# Fitting a nanobody to a bacterial chaperone

A surface that mixes nonpolar side chains with charges of both signs poses a chemical problem: a binder must cover the nonpolar parts without stranding the charges away from water or a partner. This site, on a molecular chaperone from Enterobacteriaceae, combined strands bearing methionine, isoleucine and lysine with a short helix rich in glutamate.

Target sequence: MNKIFFYLLLCVVSTAHSAINLGQTRVIYNENDKAAMFDVNNNTDKPYMVQTWLDNGNPDETPANLPMLITPPILKLDGHKSAVLRAIYQGNGFPEDVESVVWINVQEIPTIENEENTLQLAQRIRIKLFYRPVGLNMTLPEAVEKLQWQCHGHTLRAINATPLHISLTQLHINGQNIDADMVNPHDERTFALSQQKVSHIGFSWVDDYGGTNAVNNIPVSCN

Starting nanobody: QVQLQESGGGLVQAGDSLRLSCAASGRTISSLVMGWFRQAPGKEREFVAASLSTTSYADSVKGRFTISRNNAKNTVYLQMNSLKPEDTAVYYCVATTFSSSGLLQYAELYDYWGQGTQVTVSS

Computed backbone of the complex, before any changes:
């Protein structure tokens, strides 16, 4: 007689919520803008300091030669208050024939007392800023339509021949969702396939407003 | 509310030592980041030193200045050795309740500022 002990592991799914909220997941800096502005909000009743900076894709570096700055670099944000942050292009350093990306970092800093008494530990938000030159003559939806797909064996390739970044979120393949990621301009990204008989794919992508959009029924042939 | 009162400033010769004191009231300093800023005539406020669990110093004062605390007296000190004419400034005691490991050098971190004490170093 086998005794089956069901240990019900109570998985407490802790949703880590930042006290500081940006209200958006990306910022578009059009070349003719003097600055890109976005809000930072404190959704709690406690004060925070907020530190801001840019990186070039390596979150552990602060590159010395970024042609863009973010201001203010530090601010106090009282409970239920908001402030405006500005990214400012210094006018030179990004290429004119391709979209560039940098990351905006927003670090919340609690009081000593608050840090001791809350599960909302100091969080760092990282969102993308796209610097978009004039004269690329292509919209993001148009670039998504031009995304090319190749399949070889168990490898699927997304080929972005456009001057825009394409933020993929998921692939949909035979009822399976596979996490995806951004494809840089003039670059590609590969995905491992778990199934042999793939004839069609779908994917989801993110627009300039943070909206998720789906494309379905793309035929592929996995040689 | 935290109130900060500096003392110990004055006129000294280059090479002399001076100790600044900052008496805090309204909250125990054990619950605060405590520090010092200075402002020379016509210049921006400059970070000097700060103390929480560890100490941090501006490069221009490392090895010459020492920040310390006496929690029983609710007082923070700045021991200034080997003083130079370029150390001439108004020295401000500062405090914040914000937890920080990397922001001690930013004036915006500090909610509470003393009135300042003048330090003048003659050549």
């Amino acid at each position: 007689m086998n005794k089956i002990f069901f240990y019900l592991l109570l998985c407490v799914v802790s949703t880590a919520h930042s006290a500081i909220n940006l209200g958006q997941t990306r910022v578009i800096y059009n070349e003719n803008d003097k600055a890109a502005m976005f809000d930072v909000n404190n959704n709690t009743d406690k004060p925070y300091m907020v530190q801001t900076w840019l990186d070039n894709g390596n979150p552990d570096e602060t590159p010395a030669n970024l042609p863009m700055l973010i201001t203010p670099p530090i601010l106090k944000l009282d409970g239920h208050k908001s402030a405006v942050l500005r990214a400012i292009y210094q006018g030179n350093g990004f290429p004119e024939d391709v979209e560039s990306v940098v990351w905006i970092n927003v670090q919340e800093i609690p009081t000593i007392e608050n840090e001791e008494n809350t599960l909302q530990l100091a969080q760092r938000i990282r969102i993308k800023l796209f610097y978009r030159p004039v004269g690329l003559n292509m919209t993001l939806p148009e670039a998504v339509e031009k995304l090319q797909w190749q399949c070889h064996g168990h490898t699927l390739r997304a080929i972005n021949a456009t001057p825009l970044h394409i933020s993929l979120t998921q692939l949909h393949i035979n009822g399976q969702n596979i996490d995806a990621d951004m494809v840089n301009p003039h670059d590609e990204r590969t995905f491992a396939l778990s199934q042999q008989k793939v004839s069609h794919i779908g994917f989801s992508w993110v627009d300039d407003y943070g909206g998720t959009n789906a494309v379905n029924n793309i035929p592929v042939s996995c040689n | 509310q935290v109130q900060l009162q500096e003392s110990g400033g004055g006129l000294v010769q280059a090479g002399d030592s001076l100790r600044l004191s900052c008496a805090a009231s309204g909250r125990t300093i054990s619950s605060l980041v405590m520090g010092w800023f200075r402002q020379a005539p016509g210049k921006e406020r400059e970070f000097v030193a700060a103390s929480l669990s560890t100490t941090s110093y501006a490069d221009s004062v490392k090895g010459r200045f020492t920040i310390s605390r006496n929690n029983a007296k609710n007082t923070v000190y700045l021991q200034m050795n080997s003083l130079k004419p370029e150390d001439t400034a108004v020295y401000y005691c500062v405090a914040t309740t914000f937890s920080s490991s990397g922001l001690l050098q930013y004036a915006e971190l500090y909610d509470y500022w003393g009135q300042g004490t003048q330090v003048t170093v003659s050549s």

Every structure and binding verdict here came from computation rather than experiment. Residues are numbered sequentially along each chain, not by an antibody convention.

The starting nanobody bound in the model through its third complementarity-determining loop, CDR3, where Thr97 and Ser99 formed backbone hydrogen bonds with target Ile112 and Pro110. Each mutant was built on and compared with the baseline, the best design up to that point.

## The centre of CDR3 and its flanks

The first mutant changed serine 31 to arginine, serine 53 to arginine and phenylalanine 98 to tyrosine. Ser31 in CDR1 had grazed target Ile112, Ser53 in CDR2 had lacked a steady partner, and Phe98 had lain against target Pro47, Tyr48, Met49, Lys76 and Ile109 through Thr111.

The mutant scored above the start and became the baseline. Arg31 and Arg53 formed salt bridges with target Glu116 and Glu115, while Tyr98 kept only target Met49, Ile109 and Thr111. Charge pairing with the acidic helix plausibly helped, although no mutation was tested alone.

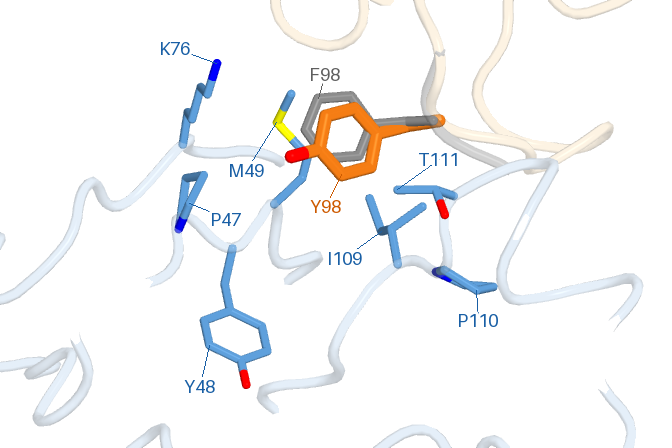
Phenylalanine 98 to tyrosine, with the old side chain gray, the new one orange, and target residues including Met49, Ile109 and Thr111 blue. These views use one predicted model apiece and draw its polar contacts as dashes; some don't hold up in repeat predictions, and the text doesn't count them.

Next came serine 99 to aspartate, serine 100 to valine and aspartate 111 to glutamate. Ser99 had contacted target Ile112 and hydrogen-bonded to Glu115, Ser100 had brushed target Ile109, and Asp111 had paired with target Lys76.

These mutations were predicted to stabilize the complex and were kept. Asp99 retained the backbone bond but sat near the like charge of target Glu115, Val100 and Glu111 had no steady partners, and Arg31 lost its bridge. Binder Leu109 gained packing against target Met49 and Ile74, but the contacts did not readily explain the improvement.

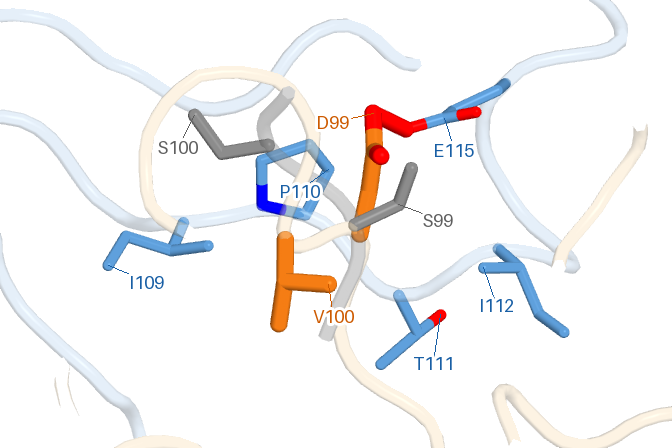
Serine 99 to aspartate and serine 100 to valine, beside target Ile109, Pro110, Ile112 and Glu115.

The third mutant combined threonine 97 to tyrosine, aspartate 99 to tyrosine and leucine 103 to tyrosine. Thr97 and Asp99 had supplied the backbone bonds, and Leu103 had rested on target Gln51 and Ile109.

It scored far below the baseline and was dropped. The backbone bonds survived, but Tyr103 lay against target Pro73 and Ile74, and binder Leu109 lost target Met49 and Ile109. The bulky rings may have disturbed the seating of the loop.

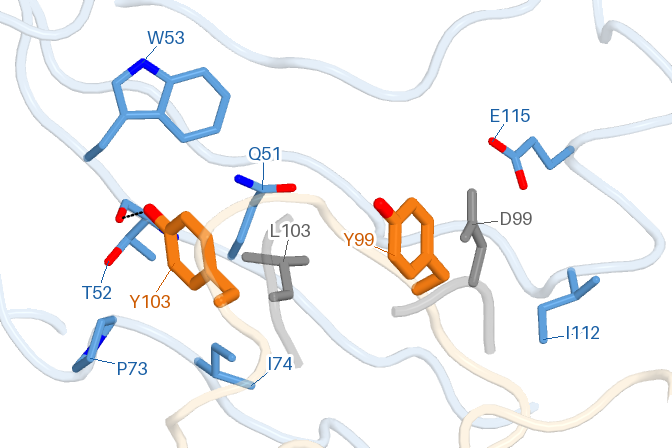
Aspartate 99 to tyrosine and leucine 103 to tyrosine, with target Gln51, Pro73, Ile74 and Glu115.

Another mutant carried tyrosine 98 to phenylalanine, aspartate 99 to glutamate and leucine 103 to methionine. On the target, Tyr98 had touched Met49, Ile109 and Thr111; Asp99 had met Pro110 and Glu115; and Leu103 had met Gln51 and Ile109.

Predicted stability was about the same, so the baseline stood. Phe98 regained its broad footprint, Met103 reached target Gln51, Pro73 and Ile74, and both arginines paired with target Glu116, but Glu99 lost the backbone bond. Gains and losses may have cancelled.

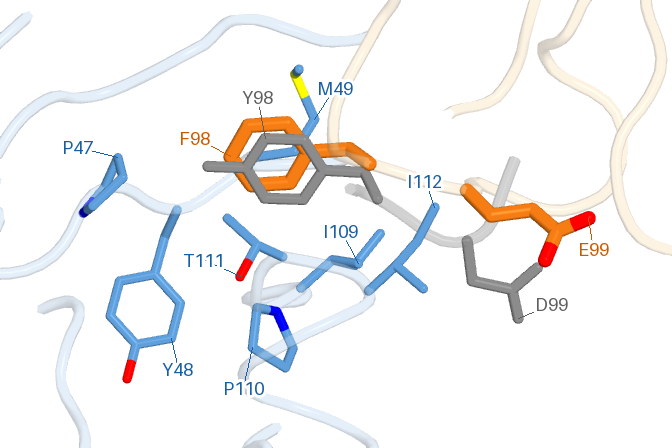
Tyrosine 98 to phenylalanine and aspartate 99 to glutamate, near target Met49, Pro110 and Ile112.

## The strand surface and neighbouring loops

Leucine 109 to valine was made alone. This binder leucine had contacted target Met49, Ile74 and Ile109.

The mutant was expected to be a stronger binder and became the baseline. Val109 held target Met49 and Ile74, while Tyr98 added target Pro47, Tyr48 and Lys76. The shorter side chain probably let the ring settle more fully, outweighing losses that included the Arg53 salt bridge.

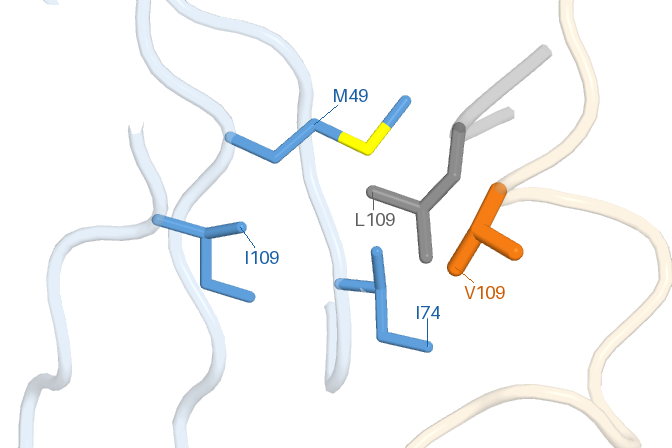
Binder leucine 109 to valine, against target Met49, Ile74 and Ile109.

Arginine 31 to isoleucine was then combined with leucine 32 to glycine and leucine 103 to glycine. In this baseline, Arg31 had paired with target Glu116, Leu32 had grazed target Ile112, and Leu103 had leaned on target Gln51.

The set was predicted to destabilize the complex and was discarded. Ile31 could form no salt bridge, Gly103 scarcely reached its former partner, and binder Glu111 lost a bridge to target Lys76 that the baseline had recovered. The glycines may also have loosened the loops.

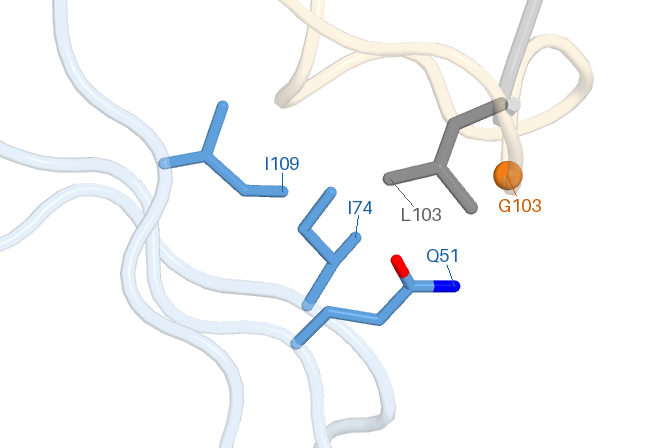
Leucine 103 to glycine, beside target Gln51, Ile74 and Ile109.

## Around target Met49 and Ile112

Threonine 96 to tryptophan altered a binder residue that had only skimmed target Met49 and Ile112.

This mutant scored far below the baseline and was rejected. It yielded no reliable model of the complex, so its contacts were unknown. A reasonable inference is that the position lacked room for an indole ring, since light contact need not mean empty space.

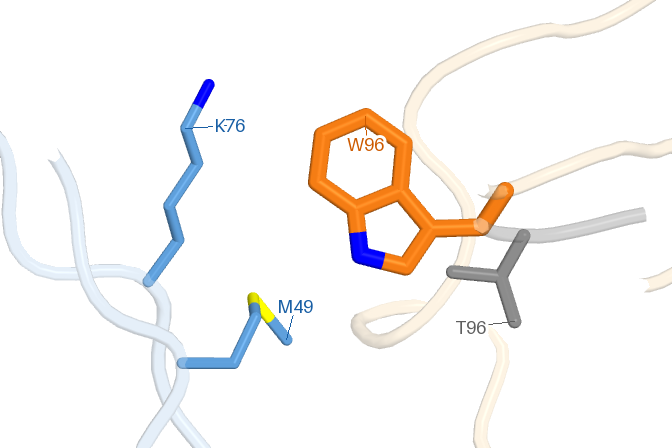
Threonine 96 to tryptophan, with target Met49 and Lys76.

The next mutant joined valine 33 to tryptophan, tyrosine 98 to glutamine and leucine 103 to tyrosine. Val33 had lightly touched target Ile112, Tyr98 had covered the patch around target Met49, and Leu103 had contacted target Gln51.

A much weaker binder was predicted, and the baseline stayed. The nanobody could not be placed with confidence. Loss of the central ring, added bulk elsewhere, or both could have been responsible.

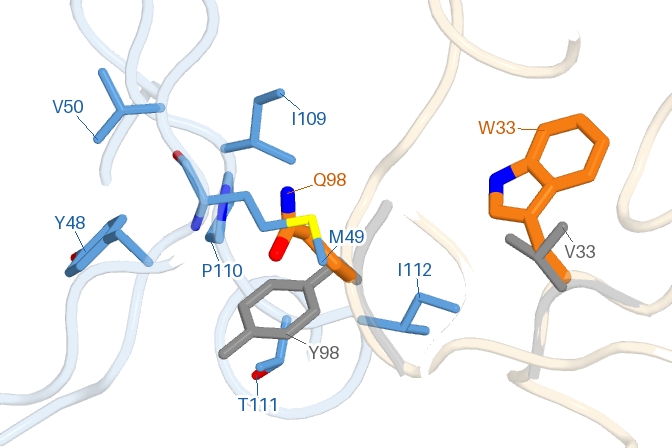
Tyrosine 98 to glutamine and valine 33 to tryptophan, laid onto the baseline pose near target Met49, Ile109 and Ile112.

Threonine 96 to alanine, tyrosine 98 to leucine and tyrosine 106 to aspartate followed. Thr96 had bordered the patch occupied by Tyr98, and Tyr106 had rested on target Ile74.

Together they were predicted to destabilize the complex greatly, and none was kept. Again no dependable binding geometry emerged. Leucine may have been a poor substitute for a flat ring, and aspartate a poor neighbour for a nonpolar isoleucine.

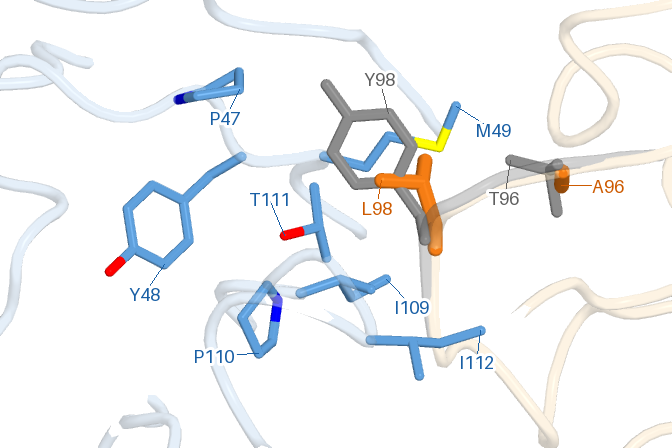
Tyrosine 98 to leucine and threonine 96 to alanine, superimposed on the baseline pose beside target Tyr48, Met49 and Ile112.

## The helix and the adjoining strands

The tenth mutant changed arginine 31 to aspartate, aspartate 99 to leucine and valine 109 to isoleucine. Their target partners had been Glu116 for Arg31, Pro110 and Glu115 for Asp99, and Met49 and Ile74 for Val109.

It scored far below the baseline and was set aside. Leu99 kept the backbone bond and touched target Ile112 and Glu115, but Asp31 made no salt bridge and binder Ile109 lost target Met49. Repulsion between Asp31 and the acidic helix may have contributed.

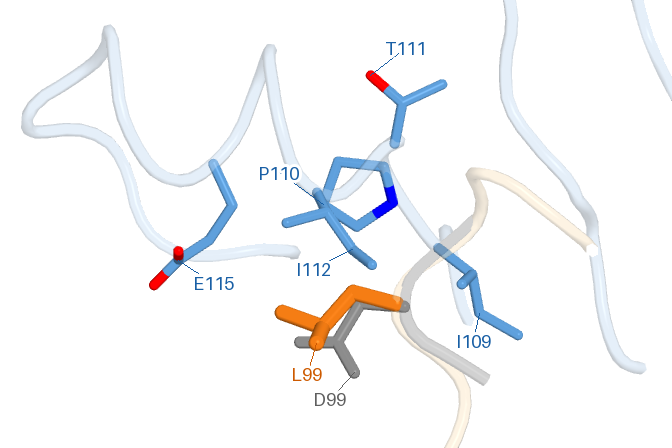
Aspartate 99 to leucine, with target Pro110, Ile112 and Glu115.

Tyrosine 98 to asparagine was tested by itself. The ring had spanned target Pro47, Tyr48, Met49, Lys76, Ile109 and Thr111.

The mutant was expected to be a far weaker binder and was not retained. Its position on the target was uncertain, but the single mutation tied the loss to this residue. A small polar amide presumably could not replace the broad packing face of an aromatic ring.

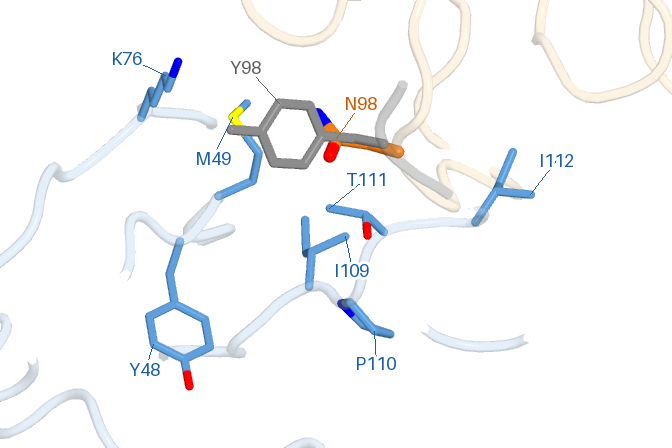
Tyrosine 98 to asparagine, among target Tyr48, Met49, Lys76 and Ile109.

Leucine 52 to serine came with threonine 97 to aspartate and glutamate 111 to lysine. Leu52 had packed against target Ile112, Thr97 had bonded to that residue's backbone, and Glu111 had paired with target Lys76.

A large predicted destabilization left the baseline unchanged. Asp97 preserved the backbone bond, but Ser52 and Lys111 found no lasting partners. Lost nonpolar packing and a reversed charge near the target lysine were both likely costs.

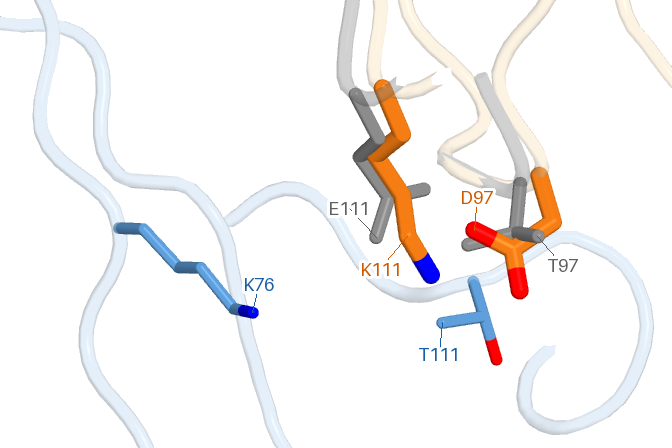
Threonine 97 to aspartate and binder glutamate 111 to lysine, with target Lys76 and Thr111.

## The flank at target Gln51

Leucine 103 to isoleucine was paired with tyrosine 106 to methionine. The old side chains had contacted target Gln51 and Ile74, respectively.

This mutant scored above the baseline and replaced it. Both new residues kept those partners, and Arg53 recovered its salt bridge with target Glu115. The new shapes may have fitted better, although the local contacts offered no clear explanation.

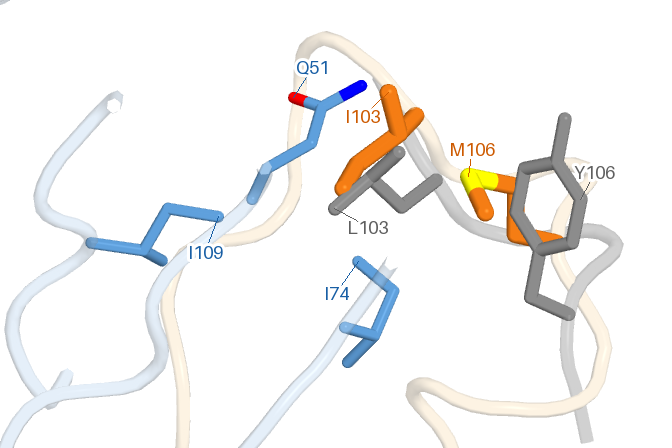
Leucine 103 to isoleucine and tyrosine 106 to methionine, against target Gln51, Ile74 and Ile109.

A further mutant combined leucine 32 to glutamate, aspartate 99 to threonine and isoleucine 103 to valine. Leu32 had brushed target Ile112, Asp99 had met target Pro110 and Glu115, and Ile103 had touched target Gln51.

It was predicted to be a much weaker binder and was dropped. Thr99 added a hydrogen bond to target Pro110, both it and Glu32 packed against target Ile112, and Val103 kept its partner. However, binder Leu52, Arg53 and Glu108 lost contacts. A new negative charge beside the acidic helix may have unsettled the neighbouring loops.

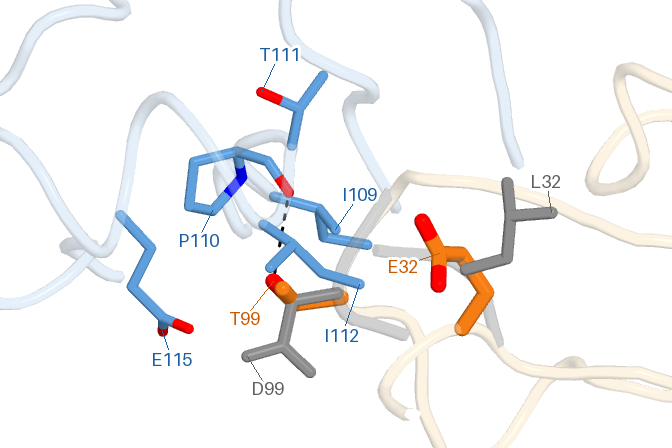
Aspartate 99 to threonine and leucine 32 to glutamate, near target Pro110, Ile112 and Glu115.

## The whole interface

The best design was the thirteenth mutant, which scored far above the start and had a confidently modelled interface. Its accumulated mutations gave it Arg31, Arg53, Tyr98, Asp99, Val100, Ile103, Met106, Val109 and Glu111.

Final sequence: QVQLQESGGGLVQAGDSLRLSCAASGRTISRLVMGWFRQAPGKEREFVAASLRTTSYADSVKGRFTISRNNAKNTVYLQMNSLKPEDTAVYYCVATTYDVSGILQMAEVYEYWGQGTQVTVSS

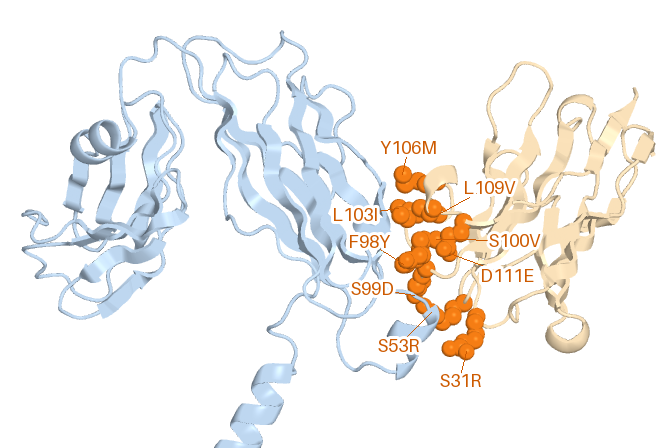
The final complex, with the target pale blue, the binder pale orange, and side chains that differ from the start as orange spheres.

The predictions favored an aromatic ring, tyrosine or phenylalanine, at binder position 98, flanked by backbone hydrogen bonds from positions 97 and 99. Around this core they favored moderately sized nonpolar side chains: Leu52 on target Ile112, Ile103 on target Gln51, Met106 on target Ile74, and Val109 on target Met49 and Ile74. Of the retained mutations, only Val109 was shown to help on its own.

At the edges, the favored design matched charges. Arg53 paired with target Glu115, Glu111 with target Lys76, and Arg31 with target Glu113 in the final model, though with Glu116 in several others. Asp99 was tolerated despite its acidic neighbour, and no mutant that replaced it scored higher.

The clearest things to avoid were asparagine in place of the ring at binder position 98 and tryptophan at 96. With less certainty, because the mutations came in groups, the predictions also disfavored tyrosine or glycine at 103, acidic residues at 31 or 32, and a positive charge at 111.